Fitting a nanobody to a Fis family regulator

The starting design is a 122-residue nanobody that sits against a mostly helical surface of a Fis family transcriptional regulator from Actinomycetes.

The target sequence: MPSTLSDSDRTLLDFEARAPRSLGAKEESIRQELGLTPTRYYQRLNLLLESPDALAYAPQLVRRLRALRERG

The starting nanobody: QVQLVESGGGLVQPGGSLRLSCAASGFTISDYLMTWVRQAPGKGPEWIADIKDDEVSFRDDSTKGRFTISRDNAKNTLYLQMTSLKPEDTALYYCTALPKKFPYSLLSKSYRGPGTQVTVSS

In silico complex, binder last:
């Protein structure tokens, strides 16, 4: 499926889909694999969840994450 | 009370320049990841640049060559200097503040302002 998402946007979504469930392991992988601090990672992911292109690229992931965010 | 208020937007011709301001109250911006975000009608929000502990990053090289993010801690204000503006830069521009504490999750609260409109049109 063609997308207007950038390569870094796709990389972020792909990482989230496969990320470790342990928070400590996930944060270490964010630093090592993406070169991001967790703060930047989550800020960018949070914005991506509002993108129609992100929804088109990874619909199950995006819908799941949106639902988790809404539960508060 | 926490508040972010953007200003400096307006109508400008292609090739023009604008400086956006984001005045913060109720918290100290140097304790936060401060981000400029834009959103065009019918599109998702797009982060442009952020600053944390004087470390700056940009979403892509196109805006990095035209836009400069900075902050004035004494005035508790974040800035976005934009030059060589193009019609595709037309959007609502707003700033966000995310605490530096970790671990951070999608459920953590971030603050945003109401935004300032930038319209680039001939």
């Amino acid at each position: 499926m063609p997308s207007t998402l950038s390569d870094s946007d796709r990389t972020l979504l792909d990482f989230e889909a496969r990320a470790p469930r342990s928070l400590g392991a996930k944060e270490e992988s964010i630093r090592q694999e993406l070169g991001l601090t967790p703060t930047r990672y989550y800020q960018r992911l949070n914005l991506l969840l509002e993108s129609p292109d992100a929804l088109a690229y990874a619909p199950q992931l995006v819908r799941r994450l949106r639902a988790l965010r809404e539960r508060g | 009370q926490v508040q972010l208020v953007e200003s400096g937007g307006g109508l400008v011709q292609p090739g023009g320049s604008l400086r956006l301001s984001c005045a913060a109250s109720g918290f100290t911006i140097s304790d936060y990841l401060m981000t400029w975000v834009r959103q065009a009608p019918g599109k998702g929000p797009e982060w442009i640049a952020d600053i944390k502990d004087d470390e700056v990053s940009f979403r892509d090289d196109s805006t990095k060559g035209r836009f400069t993010i900075s902050r004035d801690n004494a005035k508790n204000t974040l800035y976005l200097q934009m030059t060589s503006l193009k019609p595709e830069d037309t959007a609502l521009y707003y700033c966000t503040a995310l605490p530096k504490k970790f671990p951070y999750s999608l459920l953590s609260k971030s603050y945003r302002g109401p935004g300032t409109q930038v319209t680039v049109s001939s």

Residues are numbered sequentially along each chain, not by an antibody scheme. Of the nanobody's three binding loops, CDR1 rests on the target's Thr39, Arg40 and Gln43, CDR2 pairs charges with its Asp9, Arg40 and Arg44, and CDR3 reaches across to its C-terminal end. Framework residues cover the target's Leu47. All structures and binding effects here are computed predictions, not measurements. Each mutant is built from the current lead, the best design so far, and compared with it.

On this prediction, methionine in place of Arg59 would make binding far weaker. The CDR2 arginine forms a salt bridge with the target's Asp9, which uncharged methionine cannot do. The mutant has no reliable bound pose, perhaps for lack of that pairing, and the starting design stays.

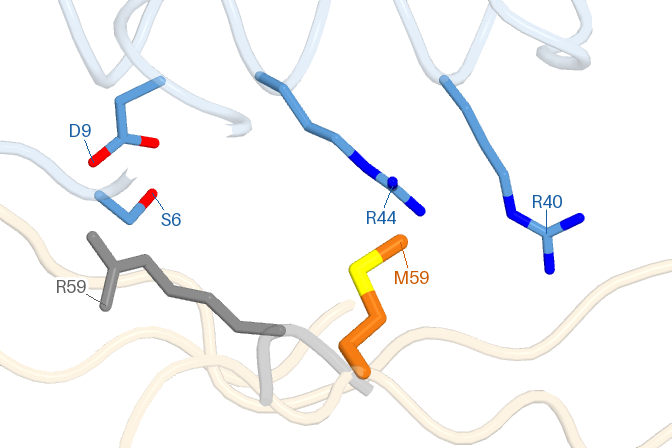
Methionine (orange) in place of Arg59 (gray), laid onto the earlier pose, with the target's Asp9, Arg40 and Arg44 in blue. Each close-up shows one of several predicted models, with close polar atoms joined by dashes; only those that persist from model to model count as bonds in the text.

Think of asparagine in place of Pro103, with arginines in place of Leu106 and Ser110, as neutral for predicted binding. Within CDR3, position 103 has no steady contact either way. Arg106 gives up leucine's packing against the target's Leu45, Leu49 and Leu65, while Arg110 gains a hydrogen bond to the target's Gln43 and a salt bridge with its Glu50. Gains and losses may cancel, and none of these mutations is kept.

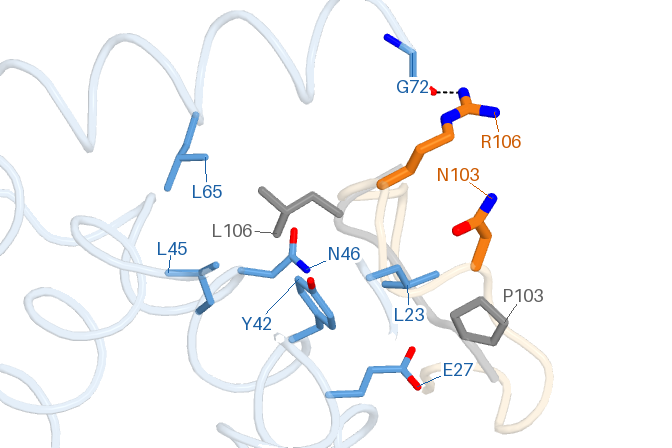
Arginine in place of Leu106 and asparagine in place of Pro103, with the target's Leu45, Leu65 and Gly72.

If the binder takes serine in place of Pro103, its complex is expected to form about as readily. Neither side chain holds a contact with the target, which probably explains the indifference. Proline stays.

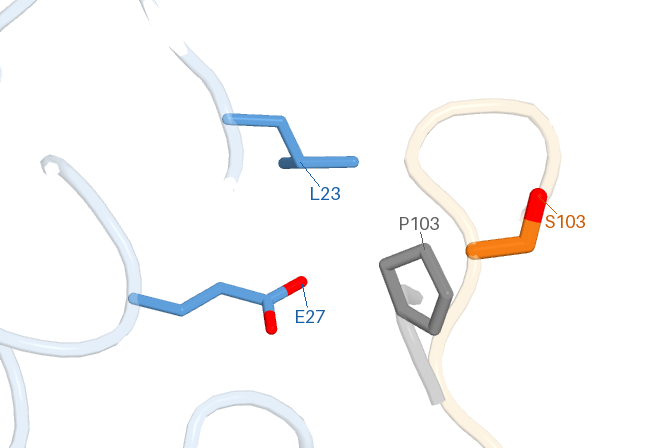
Serine in place of Pro103, with the target's Leu23 and Glu27.

Swapped into the current lead, serine in place of Leu33 severely impairs modelled binding. This CDR1 leucine nestles against the target's Thr39, Arg40 and Gln43. Small, polar serine probably cannot fill that space, and the mutant finds no convincing placement. Leucine is retained.

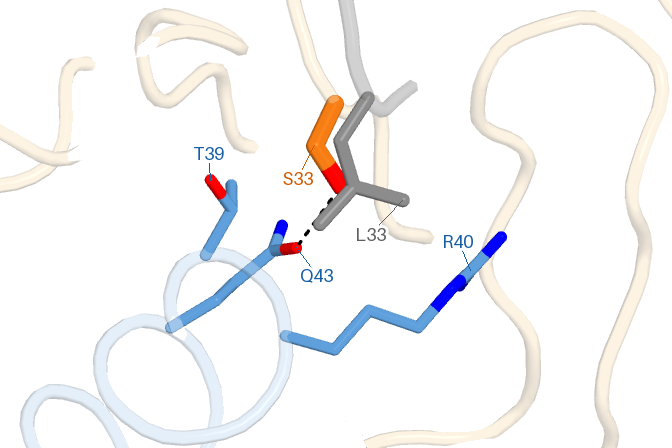
Serine in place of Leu33, with the target's Thr39, Arg40 and Gln43.

With leucine in place of Tyr104, the binder appears in the prediction to bind more tightly. The CDR3 tyrosine only grazes the target's Glu27 and Tyr42, whereas leucine settles against its Pro38, Thr39 and Tyr42. A smaller, nonpolar side chain seems to fit this patch better, and the mutant becomes the current lead.

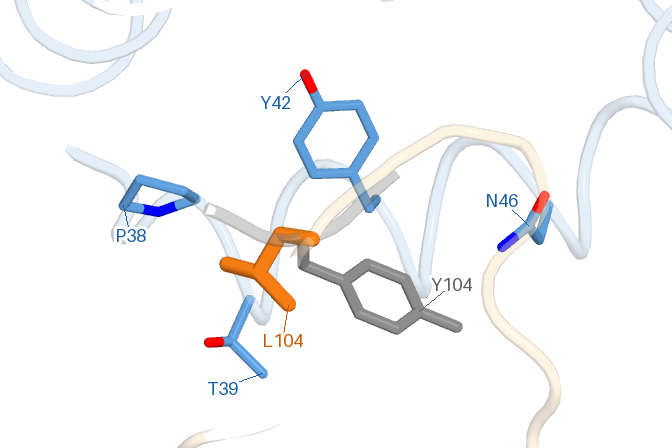
Leucine in place of Tyr104, with the target's Pro38, Thr39 and Tyr42.

After tryptophan goes in place of Asp50, the binder is predicted to bind far more loosely. The CDR2 aspartate forms salt bridges with the target's Arg40 and Arg44. Tryptophan removes the charge and adds bulk, and either could explain why no dependable pose emerges. The mutation is dropped.

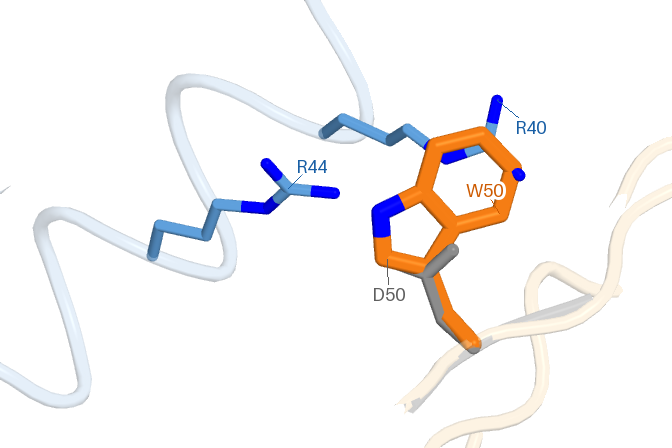
Tryptophan in place of Asp50, laid onto the earlier pose, with the target's Arg40 and Arg44.

On this prediction, threonine in place of Ser57 would make binding much weaker. The CDR2 serine hydrogen bonds to the target's Arg44. Threonine also has a hydroxyl, yet the complex cannot be modelled with confidence, so its extra methyl group, branching close to the backbone, may be awkward here. The current lead stands.

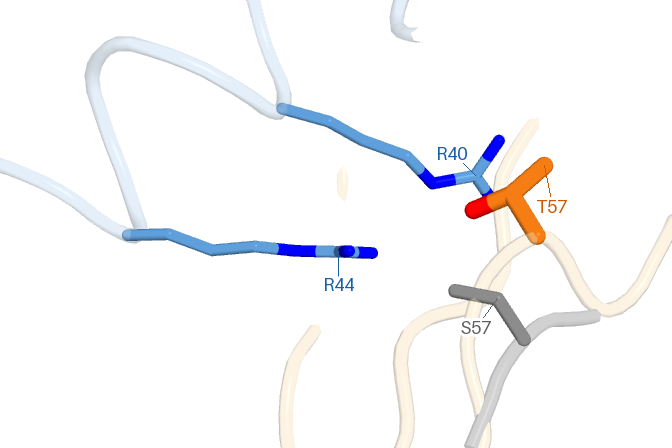
Threonine in place of Ser57, laid onto the earlier pose, with the target's Arg40 and Arg44.

Think of glutamine in place of Ser57, together with aspartate in place of Ser110, as an upgrade to predicted binding. Glutamine, longer and unbranched near the backbone, keeps the hydrogen bond to the target's Arg44 and also lies against its Arg40. Asp110 has no steady partner. The target's Gln43 gains packing from the binder's Thr35 but loses its hydrogen bond with Thr96. Neither mutation can be credited alone, and both carry forward.

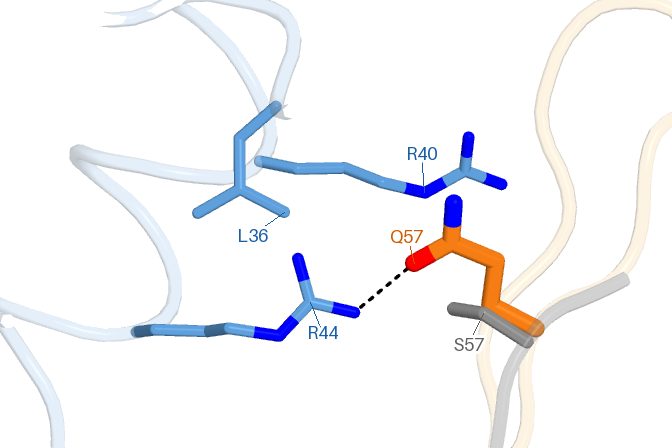
Glutamine in place of Ser57, with the target's Leu36, Arg40 and Arg44.

If the binder takes aspartate in place of Glu55, the complex is expected to form about as readily. Both acids give this CDR2 position a salt bridge and a backbone hydrogen bond with the target's Arg40, suggesting some tolerance for length. Glutamate stays.

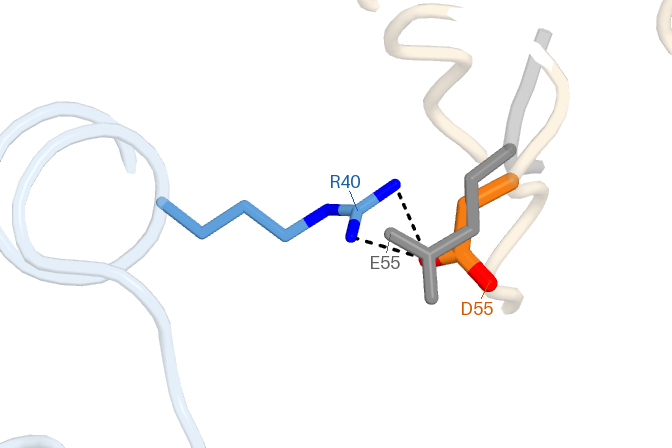
Aspartate in place of Glu55, with the target's Arg40.

Swapped into the current lead, glycine in place of Ser108 boosts computed binding. Serine only brushes the target's Asn46, but now positions 108 and 106 of CDR3 both make backbone hydrogen bonds to it. The binder's Leu106 leaves the target's Leu45, Leu49 and Leu65 for Thr39, and neighbouring Leu107 picks up the target's Leu68. Glycine's flexibility may let the loop settle differently. This mutant is the new current lead.

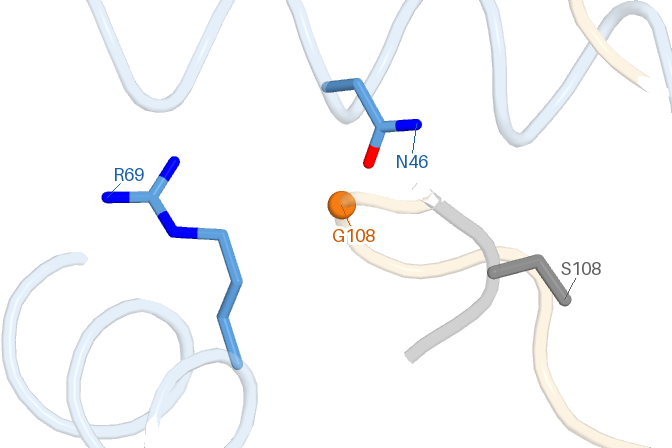
Glycine in place of Ser108, with the old binder laid onto the new pose and the target's Asn46 and Arg69 shown.

With isoleucine in place of Leu33, the modelled binder appears to bind far less tightly. Isoleucine touches the same target residues, while the binder's Lys52 loses both a hydrogen bond to the target's Thr37 and a like-charge approach to its Arg40. These contacts hardly explain so large a drop, though exact shape may matter at position 33. Leucine stays.

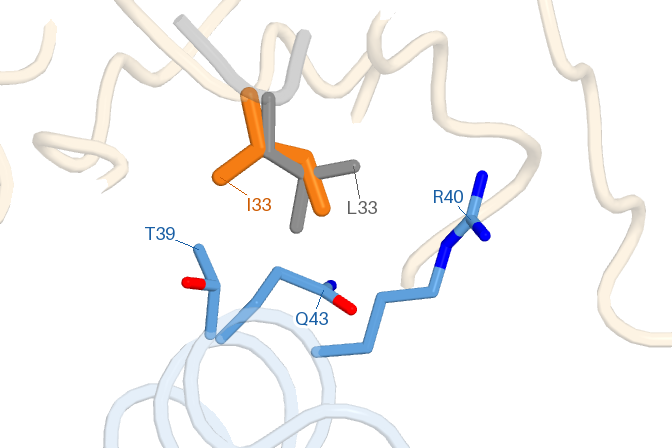
Isoleucine in place of Leu33, with the target's Thr39, Arg40 and Gln43.

After glutamate goes in place of Lys52, tyrosine in place of Phe102 and glycine in place of Ser105, the binder is predicted to bind tighter. In CDR2, lysine holds a positive charge near the target's Arg40, whereas glutamate forms a salt bridge there and still hydrogen bonds to the target's Thr37. The two new CDR3 residues make no lasting contact, but the binder's Thr96 and Asp110 now hydrogen bond to the target's Gln43. The charge reversal is plausible as a cause but untested alone. All three mutations join the current lead.

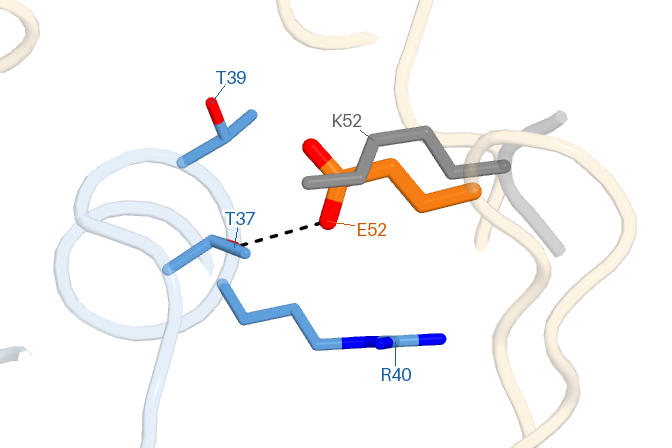
Glutamate in place of Lys52, with the target's Thr37, Thr39 and Arg40.

On this prediction, leucine in place of Asp50, arginine in place of Glu55 and glutamine in place of Gly108 would make binding far weaker. Leucine forfeits the salt bridges to the target's Arg40 and Arg44, and the new arginine puts a like charge beside Arg40. Glutamine preserves the backbone hydrogen bond to the target's Asn46. Lost charge pairing is a likely reason, though the effects cannot be separated. None is kept.

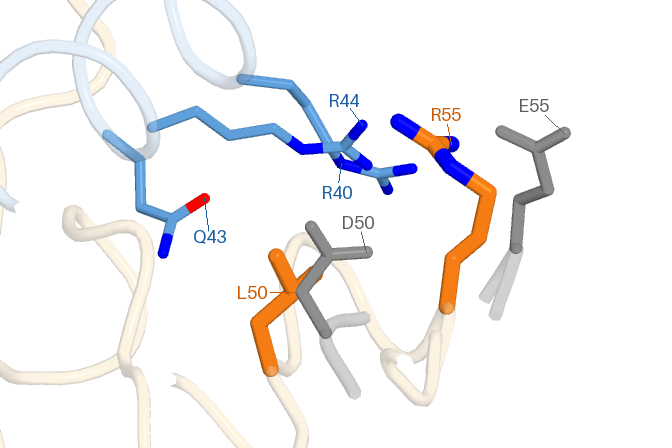
Leucine in place of Asp50 and arginine in place of Glu55, with the target's Arg40, Gln43 and Arg44.

Think of tyrosine in place of Leu98 as a downgrade to predicted binding. Either CDR3 residue rests on the target's Thr39, Tyr42 and Gln43, but with tyrosine, the binder's Leu106 lets go of the target's Tyr42 and Asn46. The larger ring may displace the loop, at a cost that a new salt bridge from the binder's Arg112 to the target's Glu50 does not repay. Leucine remains.

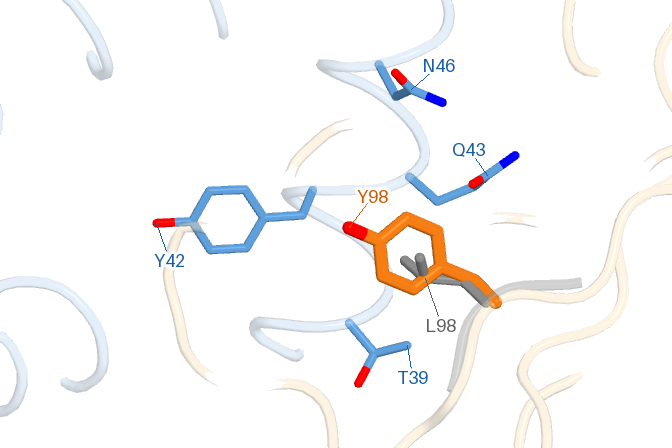
Tyrosine in place of Leu98, with the target's Thr39, Tyr42, Gln43 and Asn46.

If the binder takes glutamate in place of Asp50, the complex is expected to form less readily. The salt bridges to the target's Arg40 and Arg44 survive and some new contacts appear, but the binder's Glu52 and Thr96 lose their respective hydrogen bonds to the target's Thr37 and Gln43. The longer acid may nudge its neighbours out of position, and aspartate stays.

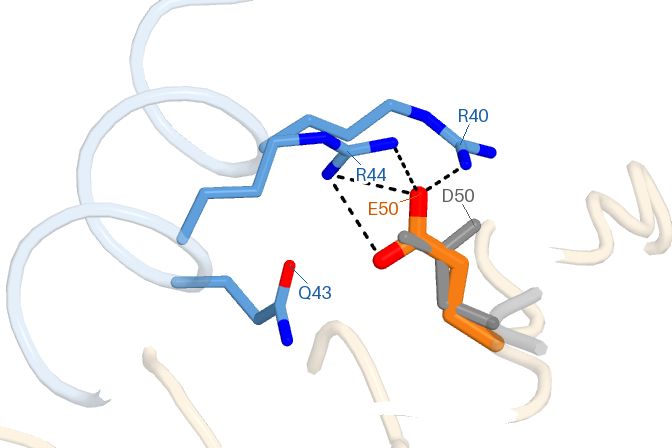
Glutamate in place of Asp50, with the target's Arg40, Gln43 and Arg44.

Swapped into the current lead, serine in place of Thr35 and asparagine in place of Arg59 sharply impair modelled binding. Position 35 in CDR1 only skims the target's Gln43 either way, while position 59 loses its salt bridge with the target's Asp9. The binder's Thr96 and Asp110 also release Gln43. The earlier methionine result points toward the missing salt bridge, although serine may contribute. Both mutations are dropped.

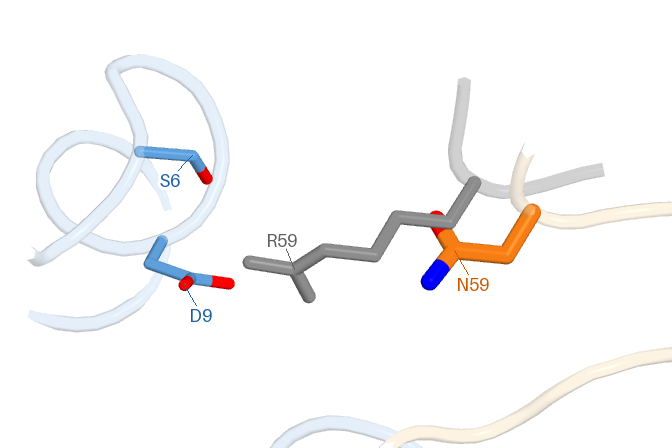
Asparagine in place of Arg59, with the target's Ser6 and Asp9.

The best design overall carries Glu52, Gln57, Tyr102, Leu104, Gly105, Gly108 and Asp110. Its interface is confidently modelled, and its predicted binding is far better than that of the starting design.

The final nanobody: QVQLVESGGGLVQPGGSLRLSCAASGFTISDYLMTWVRQAPGKGPEWIADIEDDEVQFRDDSTKGRFTISRDNAKNTLYLQMTSLKPEDTALYYCTALPKKYPLGLLGKDYRGPGTQVTVSS

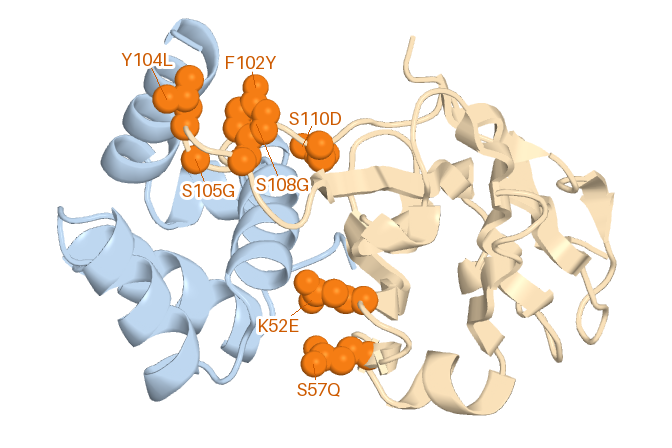
The final complex, with the target pale blue, the binder pale orange and side chains that differ from the start as orange spheres.

Against this target, the predictions favor an acidic CDR2 facing the target's Arg40 and Arg44: aspartate specifically at binder position 50, either acid at 55, and probably glutamate at 52, supported by glutamine at 57. They also favor keeping the binder's Arg59 opposite the target's Asp9, and leucines at 33 and 98 against the target's Thr39 and Gln43. Further along CDR3, they prefer leucine to tyrosine at 104, and glycine at 108, where the backbone meets the target's Asn46. They argue against positive charge beside the target's arginines, removing the acid at binder position 50, serine or isoleucine at 33, threonine at 57 and a bulky tyrosine at 98.